Side-chain changes in a nanobody designed against an acyl carrier protein

The target is an acyl carrier protein from Nocardioides, or possibly one domain of it: MTSAPHDDVHADIAELLAQIIEVPVSEITPQARFVEDLAVDSLSLLELVIGIEERFGVVIPDSEVIGLVRVEDATTYVVRAAV

The starting nanobody, numbered sequentially along its chain rather than by an antibody scheme, is: QVQLVETGGGLVQAGGSLRLSCVASGGTISNYDVGWFRQAPGKERDFVAGISSSGGRTYYQDSVKGRFTISRDNAKNTVYLQMNSLKPEDTAVYYCKAFILISGGELELIAVWGRGTLVTVSS

Computed backbone of the complex, before any changes:
Amino acid sequence: MTSAPHDDVHADIAELLAQIIEVPVSEITPQARFVEDLAVDSLSLLELVIGIEERFGVVIPDSEVIGLVRVEDATTYVVRAAV
Amino acid sequence: QVQLVETGGGLVQAGGSLRLSCVASGGTISNYDVGWFRQAPGKERDFVAGISSSGGRTYYQDSVKGRFTISRDNAKNTVYLQMNSLKPEDTAVYYCKAFILISGGELELIAVWGRGTLVTVSS
Repeated sequence: MTSAPHDDVHADIAELLAQIIEVPVSEITPQARFVEDLAVDSLSLLELVIGIEERFGVVIPDSEVIGLVRVEDATTYVVRAAV
Repeated sequence: QVQLVETGGGLVQAGGSLRLSCVASGGTISNYDVGWFRQAPGKERDFVAGISSSGGRTYYQDSVKGRFTISRDNAKNTVYLQMNSLKPEDTAVYYCKAFILISGGELELIAVWGRGTLVTVSS
């Protein structure tokens, strides 16, 4: 692997989020919405963002956080930022 | 819109304690999640601790876990950071940030920063 493939990034994000909100990782699909489907609140989202920044060495500014509606939005951001 | 002022910073010896306050005005803090962040000289601003609007959940950066405690007193419109067992590497300007999640089919955050309070920990 010469880059961070989309599926590997998703799996890492799903593991981080599953630990934060205490659900099985299988509930965290790419299409799942943070608020409506997973009941993520703003503190849990903050925890996730910090975990992602540490895991992938990226920065997610507040202006980008406001566009993260579904899990796949976070994955896409990380894949783009890691390039 | 809510405005935040941090107080309680100062000079303390290593091993000592300080309690920072984040006092809100122009609105109530009770609807906001609140985080403390810090910026050491020549470094980027780092997350320290966060507390949910209800006060039922907290989150701490590993380097401060067990030493720092975030809490809130909504009647006083204030969020606190109790800092124990302080180390020279805790020296920084400390900022509070209030943020609220607005749900309407997508995640929206409104964020407000305080002006900061300096904490200096001498060896």

All structures and outcomes here are computed, not measured, and come from evaluating the interface in predicted complexes.

The first candidate combines D33->M in CDR1, R57->W in CDR2 and S103->M in CDR3. It ranks far lower than its parent, the starting design. In the parent, binder D33 hydrogen bonds to target S42 and the backbone of L43, while binder R57 forms salt bridges with target D41 and E47, hydrogen bonds to S44 and lies against L43. Binder S103 rests on target V35. The candidate has no reliable predicted pose. Methionine and tryptophan cannot reproduce that charged network, a plausible cause of the drop.

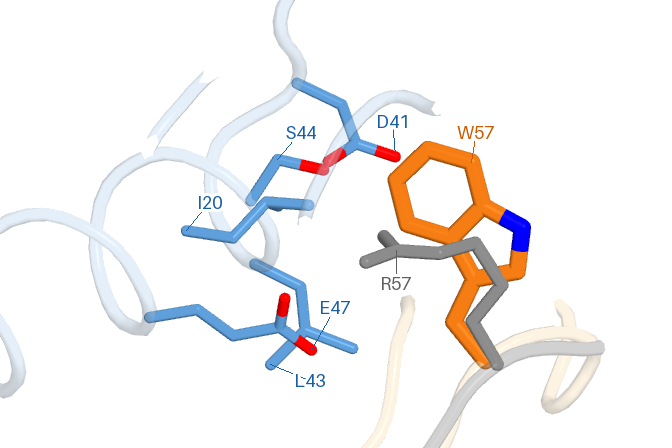
R57->W laid onto the parent's pose near target D41, L43, S44 and E47, with the old side chain gray, the new one orange and target residues blue. Throughout, dashed lines are the polar contacts of just the one model drawn; the text goes by what most predictions agree on, which may be fewer bonds.

The next candidate carries N31->T in CDR1 with E106->R and E108->Y in CDR3. Its rank is essentially unchanged, and the parent is kept. Binder position 31 has no lasting contact in either form, the new R106 only grazes target V35, and Y108 brushes target I66 as the glutamate did. Even a charge reversal can apparently pass unnoticed at the margin of an interface.

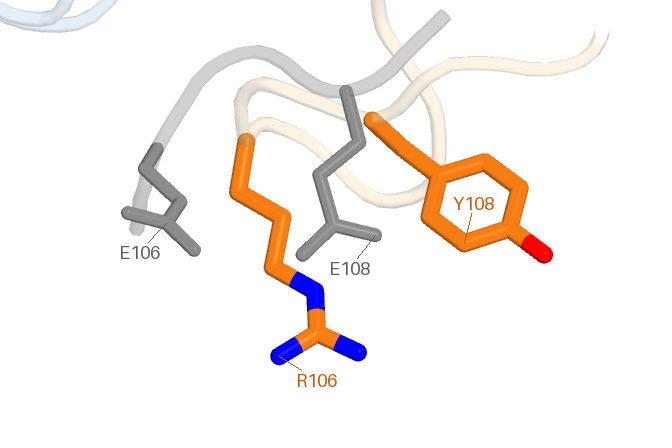
E106->R and E108->Y, with the parent laid onto the new pose and no target residue near enough to draw.

D33->L and R57->W are then joined by S103->E and L109->I in CDR3. The calculation strongly disfavors the set, and no dependable pose emerges. The polar bonds of binder D33 and R57 again give way to nonpolar side chains. Position 103 also brings a charge to the site beside target V35, and position 109 changes shape where it lay on target V65. The damage cannot be apportioned among them.

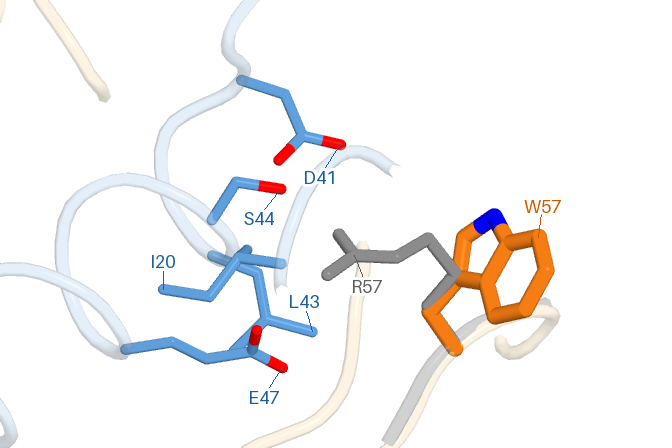
R57->W laid onto the parent's pose, beside target D41, L43, S44 and E47.

Another candidate has D33->Q with the CDR3 mutations S103->K, E106->F and L107->W. The predicted effect is strongly negative, and the binder cannot be placed with confidence. Binder R57 is intact this time, so its loss is not required for such a fall. Glutamine is longer than aspartate and uncharged, and may miss the bonds to target S42 and L43. Tryptophan also adds bulk where binder L107 lightly touched target V35, V65, I66, L68 and V69.

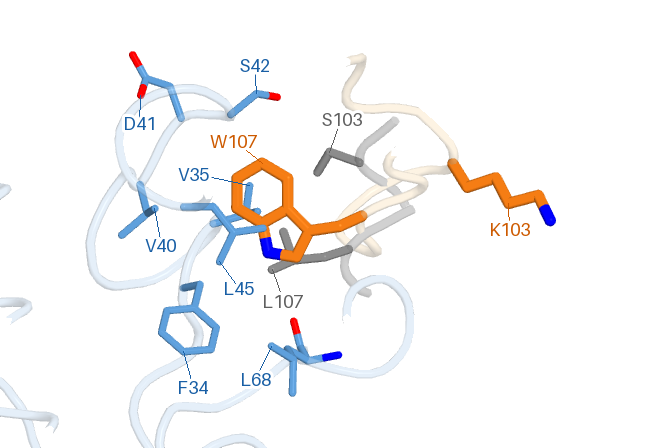
L107->W and S103->K near target V35, D41, S42, L45 and L68.

N31->T returns alongside G50->A in CDR2 and E106->G in CDR3. This candidate ranks higher and becomes the parent. Binder G50 only brushed target L43, whereas alanine reaches lightly toward both L43 and L46, so its methyl group may fill a small hydrophobic gap. Positions 31 and 106 make no lasting contact before or after. Glycine at 106 could give the loop more freedom, but the contacts do not establish which mutation helps.

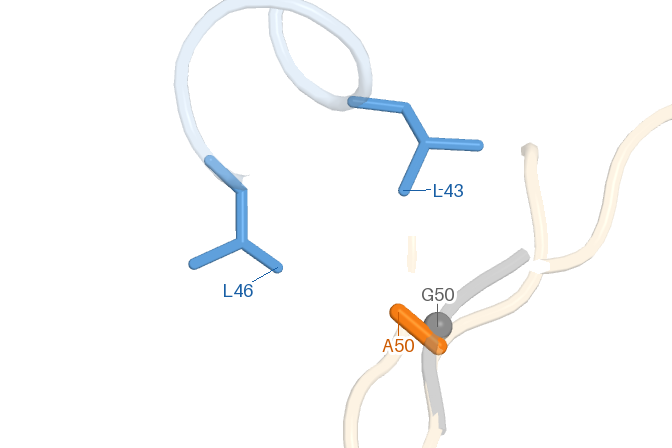
G50->A beside target L43 and L46.

The following candidate makes T28->S in CDR1, S54->D in CDR2, and F99->L and I100->T in CDR3. It is favored by the calculation, and all four mutations are carried forward. Binder F99 lay against target S42 and L46, and the smaller leucine keeps only L46. T100 now grazes target S42, while positions 28 and 54 remain out of contact. Elsewhere, binder F37 gains packing on target L46, binder I102 meets target I66, and binder Q61 recovers a hydrogen bond to target E54 that the starting design had. A slimmer residue at 99 may let its neighbors settle closer.

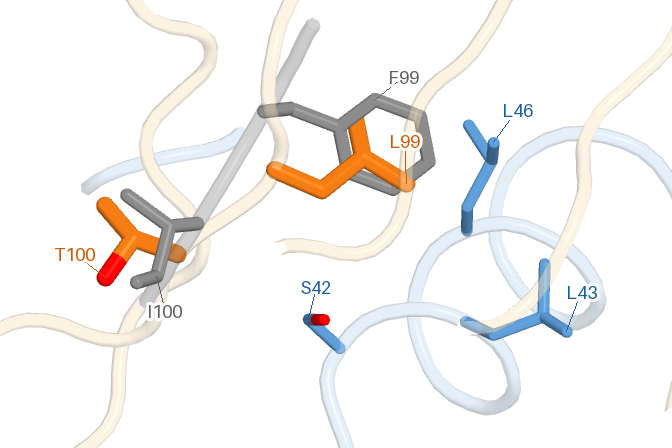
F99->L and I100->T with target S42, L43 and L46.

D33->Y is next combined with Y59->F in CDR2 and L107->T. The result is computed to be highly unfavorable, with no trustworthy pose. In the current parent, binder L107 is well seated against target S42, L45, L46 and V65, and its backbone hydrogen bonds to that of target I66. Threonine is probably too short and polar for this site. The candidate also removes the carboxylate at 33 and the hydroxyl of binder Y59, which lies on target E47 and I50.

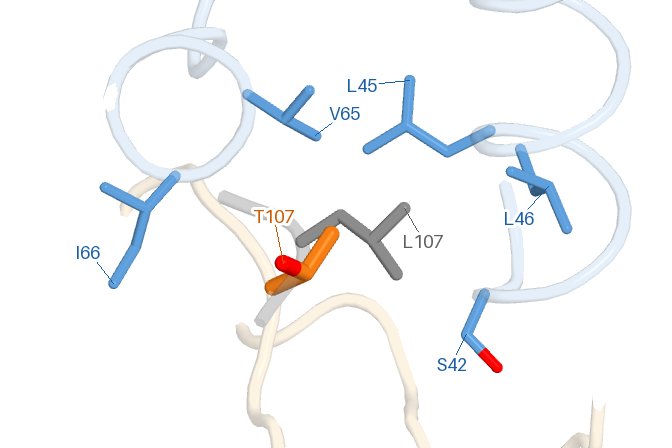
L107->T laid onto the parent's pose, among target S42, L45, L46, V65 and I66.

A candidate confined to CDR3 carries I102->L, G105->N, L107->F and L109->I. It ranks well below the parent. Binder position 102 loses target I66, and position 105 loses its light contacts around target V35, E36 and V69. F107 packs on target V35, L45 and L68, giving up S42, L46, V65 and the backbone bond to I66. Binder I109 settles on target L45 and V65, and binder W113 gains a hydrogen bond to target D62, but these do not compensate. The loop seems to need a particular shape as well as hydrophobicity.

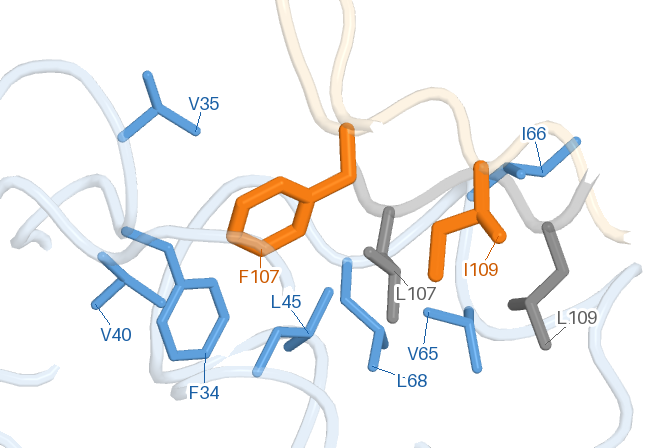
L107->F and L109->I near target V35, L45, V65, I66 and L68.

Two CDR2 mutations, A50->L and R57->T, come next. Their predicted effect is a large negative one, and the pose becomes uncertain. Threonine lacks the reach and charge with which binder R57 pairs with target D41 and hydrogen bonds to S44. Leucine may be too large for the space by target L43 and L46 that alanine occupies. Either could account for the result.

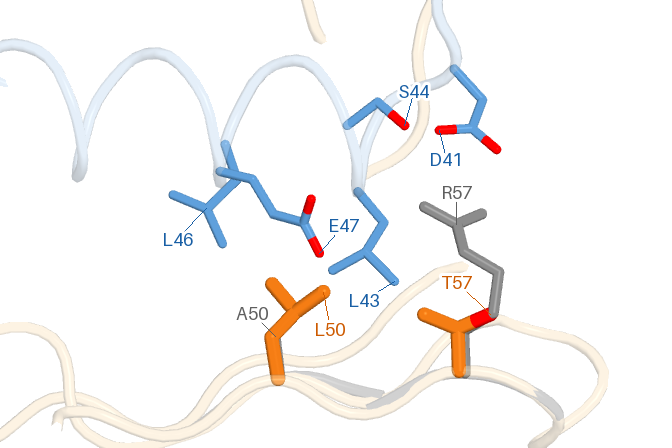
R57->T and A50->L laid onto the parent's pose, near target D41, L43, S44, L46 and E47.

With L101->F, G105->N and E108->T, all in CDR3, the candidate ranks lower. Binder F101 keeps the leucine's contacts with target V35, D41 and S42 and adds L45, but positions 105 and 108 lose touch with the target, and the pose shifts. Binder L109 gains target V65 and binder W113 bonds to target D62. Against this, binder F47, I102 and L107 lose target L46, I66 and S42, respectively. A local gain in packing appears to be outweighed by disturbance across the interface.

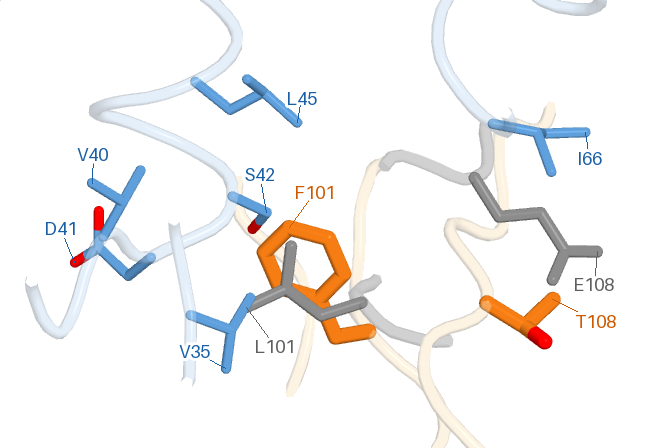
L101->F and E108->T with target V35, D41, S42, L45 and I66.

The mutations A50->G, L99->F and T100->I restore three starting residues. The calculation disfavors this reversal. Binder G50 no longer reaches target L46, F99 spreads over target S42, L43 and L46, and I100 grazes S42 as threonine did. Binder R57 regains its salt bridge to target E47, and binder L101 and S103 add packing on target L45 and V35. However, binder I102 leaves target I66, and binder L107 leaves target S42 and L45. The three reverted positions matter as a group, perhaps by allowing L107 to seat.

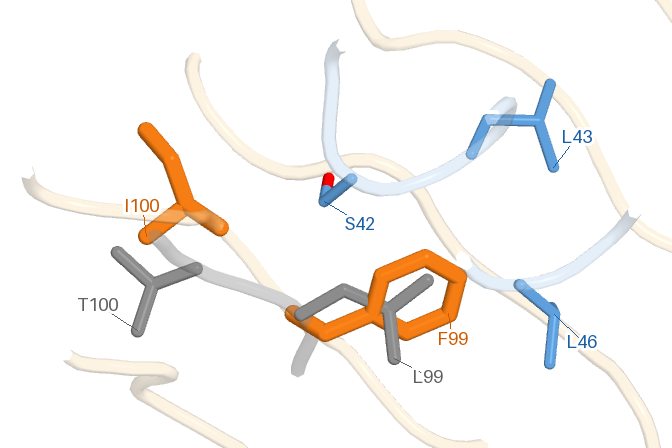
L99->F and T100->I beside target S42, L43 and L46.

Another pair in CDR3 is I102->T and A111->H. It is computed to be favorable, and this candidate becomes the parent. Binder T102, branched close to the backbone like isoleucine, still packs on target I66. Position 111 has no lasting contact as either alanine or histidine. The contacts do not explain the gain.

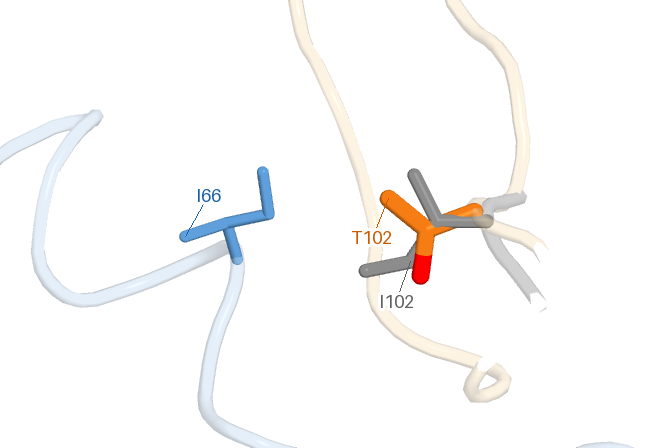
I102->T against target I66.

D33->E is then tried with I51->L and Y59->E in CDR2. The candidate ranks far lower and has no credible pose. Binder D33 makes its hydrogen bonds close to the like charge of target D41, so a longer acid may lose the bonds while keeping the repulsion. Glutamate at 59 replaces a ring lying on target E47 and I50 with a charge that E47 should repel. Binder I51 had only brushed target L43.

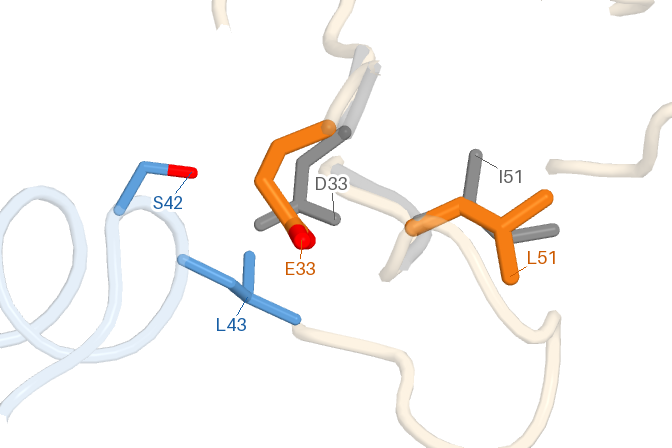
D33->E and I51->L laid onto the parent's pose, near target S42 and L43.

The next set is R57->I and Y59->L in CDR2 with G104->F and L107->N in CDR3. It is heavily disfavored. Binder I57 still packs on target L43 but loses the salt bridge to D41 and the hydrogen bond to S44. L59 keeps target E47 and loses I50. F104 gives up light contact with target E36 and V69, and the polar N107 leaves the leucine's site and merely grazes target I66. Binder L101 also loses target V35, and binder T102 and E108 lose target I66, so both loops are weakened in the model.

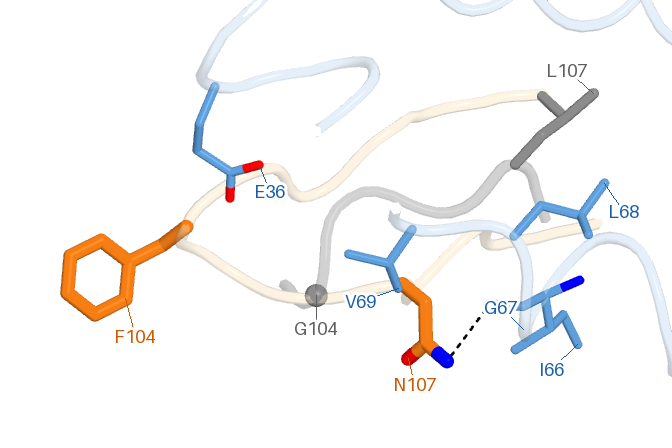
L107->N and G104->F, with the parent laid onto the new pose, near target E36, I66, L68 and V69.

A further candidate has A50->S, Y59->F and G105->E. The predicted effect is sharply negative. Binder S50 brings a hydroxyl near target L43, L46 and E47, and F59 keeps target E47 but loses I50. E105 loses the glycine's light contacts, as asparagine did, suggesting that this turn fits best without a side chain. Binder L107 trades target S42 for V35, and binder H111 reaches target D62, while binder E44 and T102 lose target V59 and I66. Small changes in chemistry here accompany widespread rearrangement.

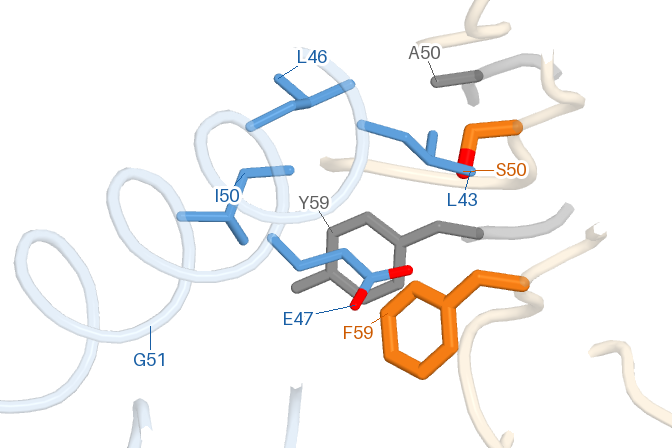
Y59->F and A50->S with target L43, L46, E47 and I50.

Y59->W is paired with L107->R. This candidate falls far down the ranking. Binder W59 keeps target E47 and I50 and adds L46. R107 abandons the leucine's site to pack on target E36 and V69, forming a salt bridge with E36 but approaching the like charge of target R33. The pose shifts: binder H111 and W113 engage target D62, while binder R45 loses its salt bridge to target E53, and binder F47 and T102 lose target L46 and I66. The new ion pair seems a poor exchange for the leucine's packing.

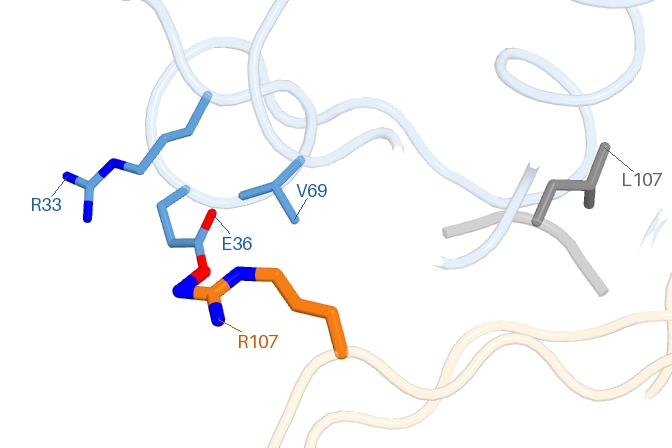
L107->R, with the parent laid onto the new pose, near target R33, E36 and V69.

A50->K is combined with K97->H in CDR3. The pair is computed to be very unfavorable, and no pose is well supported. Lysine puts a long, charged chain in the small space by target L43 and L46. Histidine, shorter and mostly neutral, is unlikely to keep the salt bridge from binder K97 to target D62. An acidic target does not necessarily welcome a positive charge at any position.

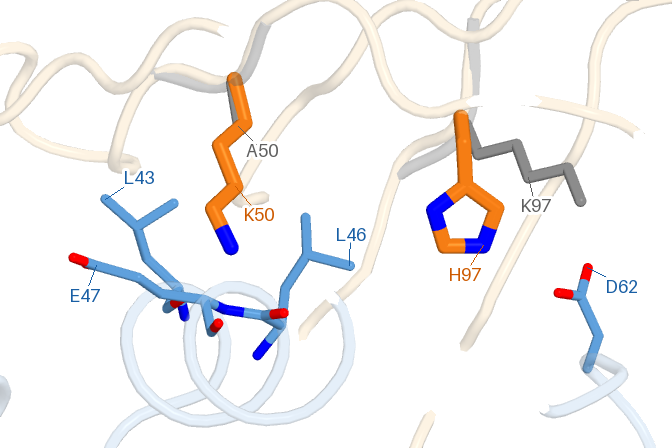
A50->K and K97->H laid onto the parent's pose, near target L43, L46, E47 and D62.

The best design overall carries T28->S, N31->T, G50->A, S54->D, F99->L, I100->T, I102->T, E106->G and A111->H. It ranks far higher than the start, and its interface is predicted with confidence.

Its sequence is: QVQLVETGGGLVQAGGSLRLSCVASGGSISTYDVGWFRQAPGKERDFVAAISSDGGRTYYQDSVKGRFTISRDNAKNTVYLQMNSLKPEDTAVYYCKALTLTSGGGLELIHVWGRGTLVTVSS

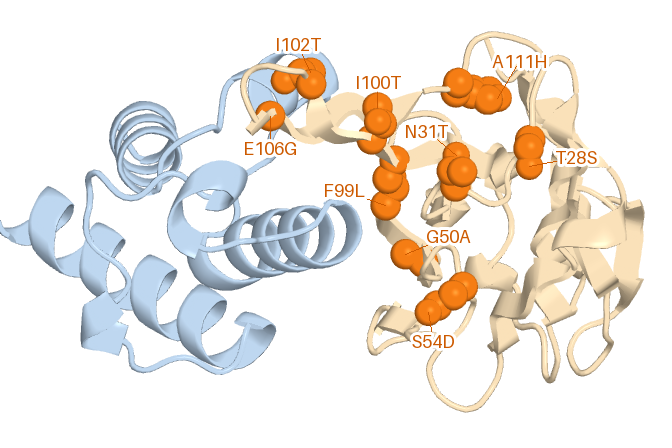
The whole final complex, with the target pale blue, the binder pale orange and side chains that differ from the start as orange spheres.

The predictions favor a binder that covers this target's hydrophobic helical surface with closely fitting side chains. Binder F37, F47 and L99 gather on target L46, and binder F47 and Y59 cover target I50. In CDR3, L107 sits against target S42, L45, L46 and V65, L101 against V35, L109 against V65, and T102 and E108 against I66. Leucine is the preferred choice at 99 and 107, tyrosine at 59, alanine at 50 and glycine at 105.

Around this surface, the predictions favor precisely placed polar partners: a short aspartate at binder 33 for target S42 and the L43 backbone, arginine at 57 for target D41 and S44, and lysine at 97 for target D62. From the framework, binder R45 pairs with target E53 and binder Q61 hydrogen bonds to target E54.

The changes to avoid are replacing D33, R57, Y59 or L107, adding bulk or polarity at 50, and giving 105 a side chain. Every candidate that does so ranks lower, although each carries several mutations, so the individual preferences remain inferences. The calculation favors modest adjustments that leave these anchors seated over extra contacts gained by displacing them.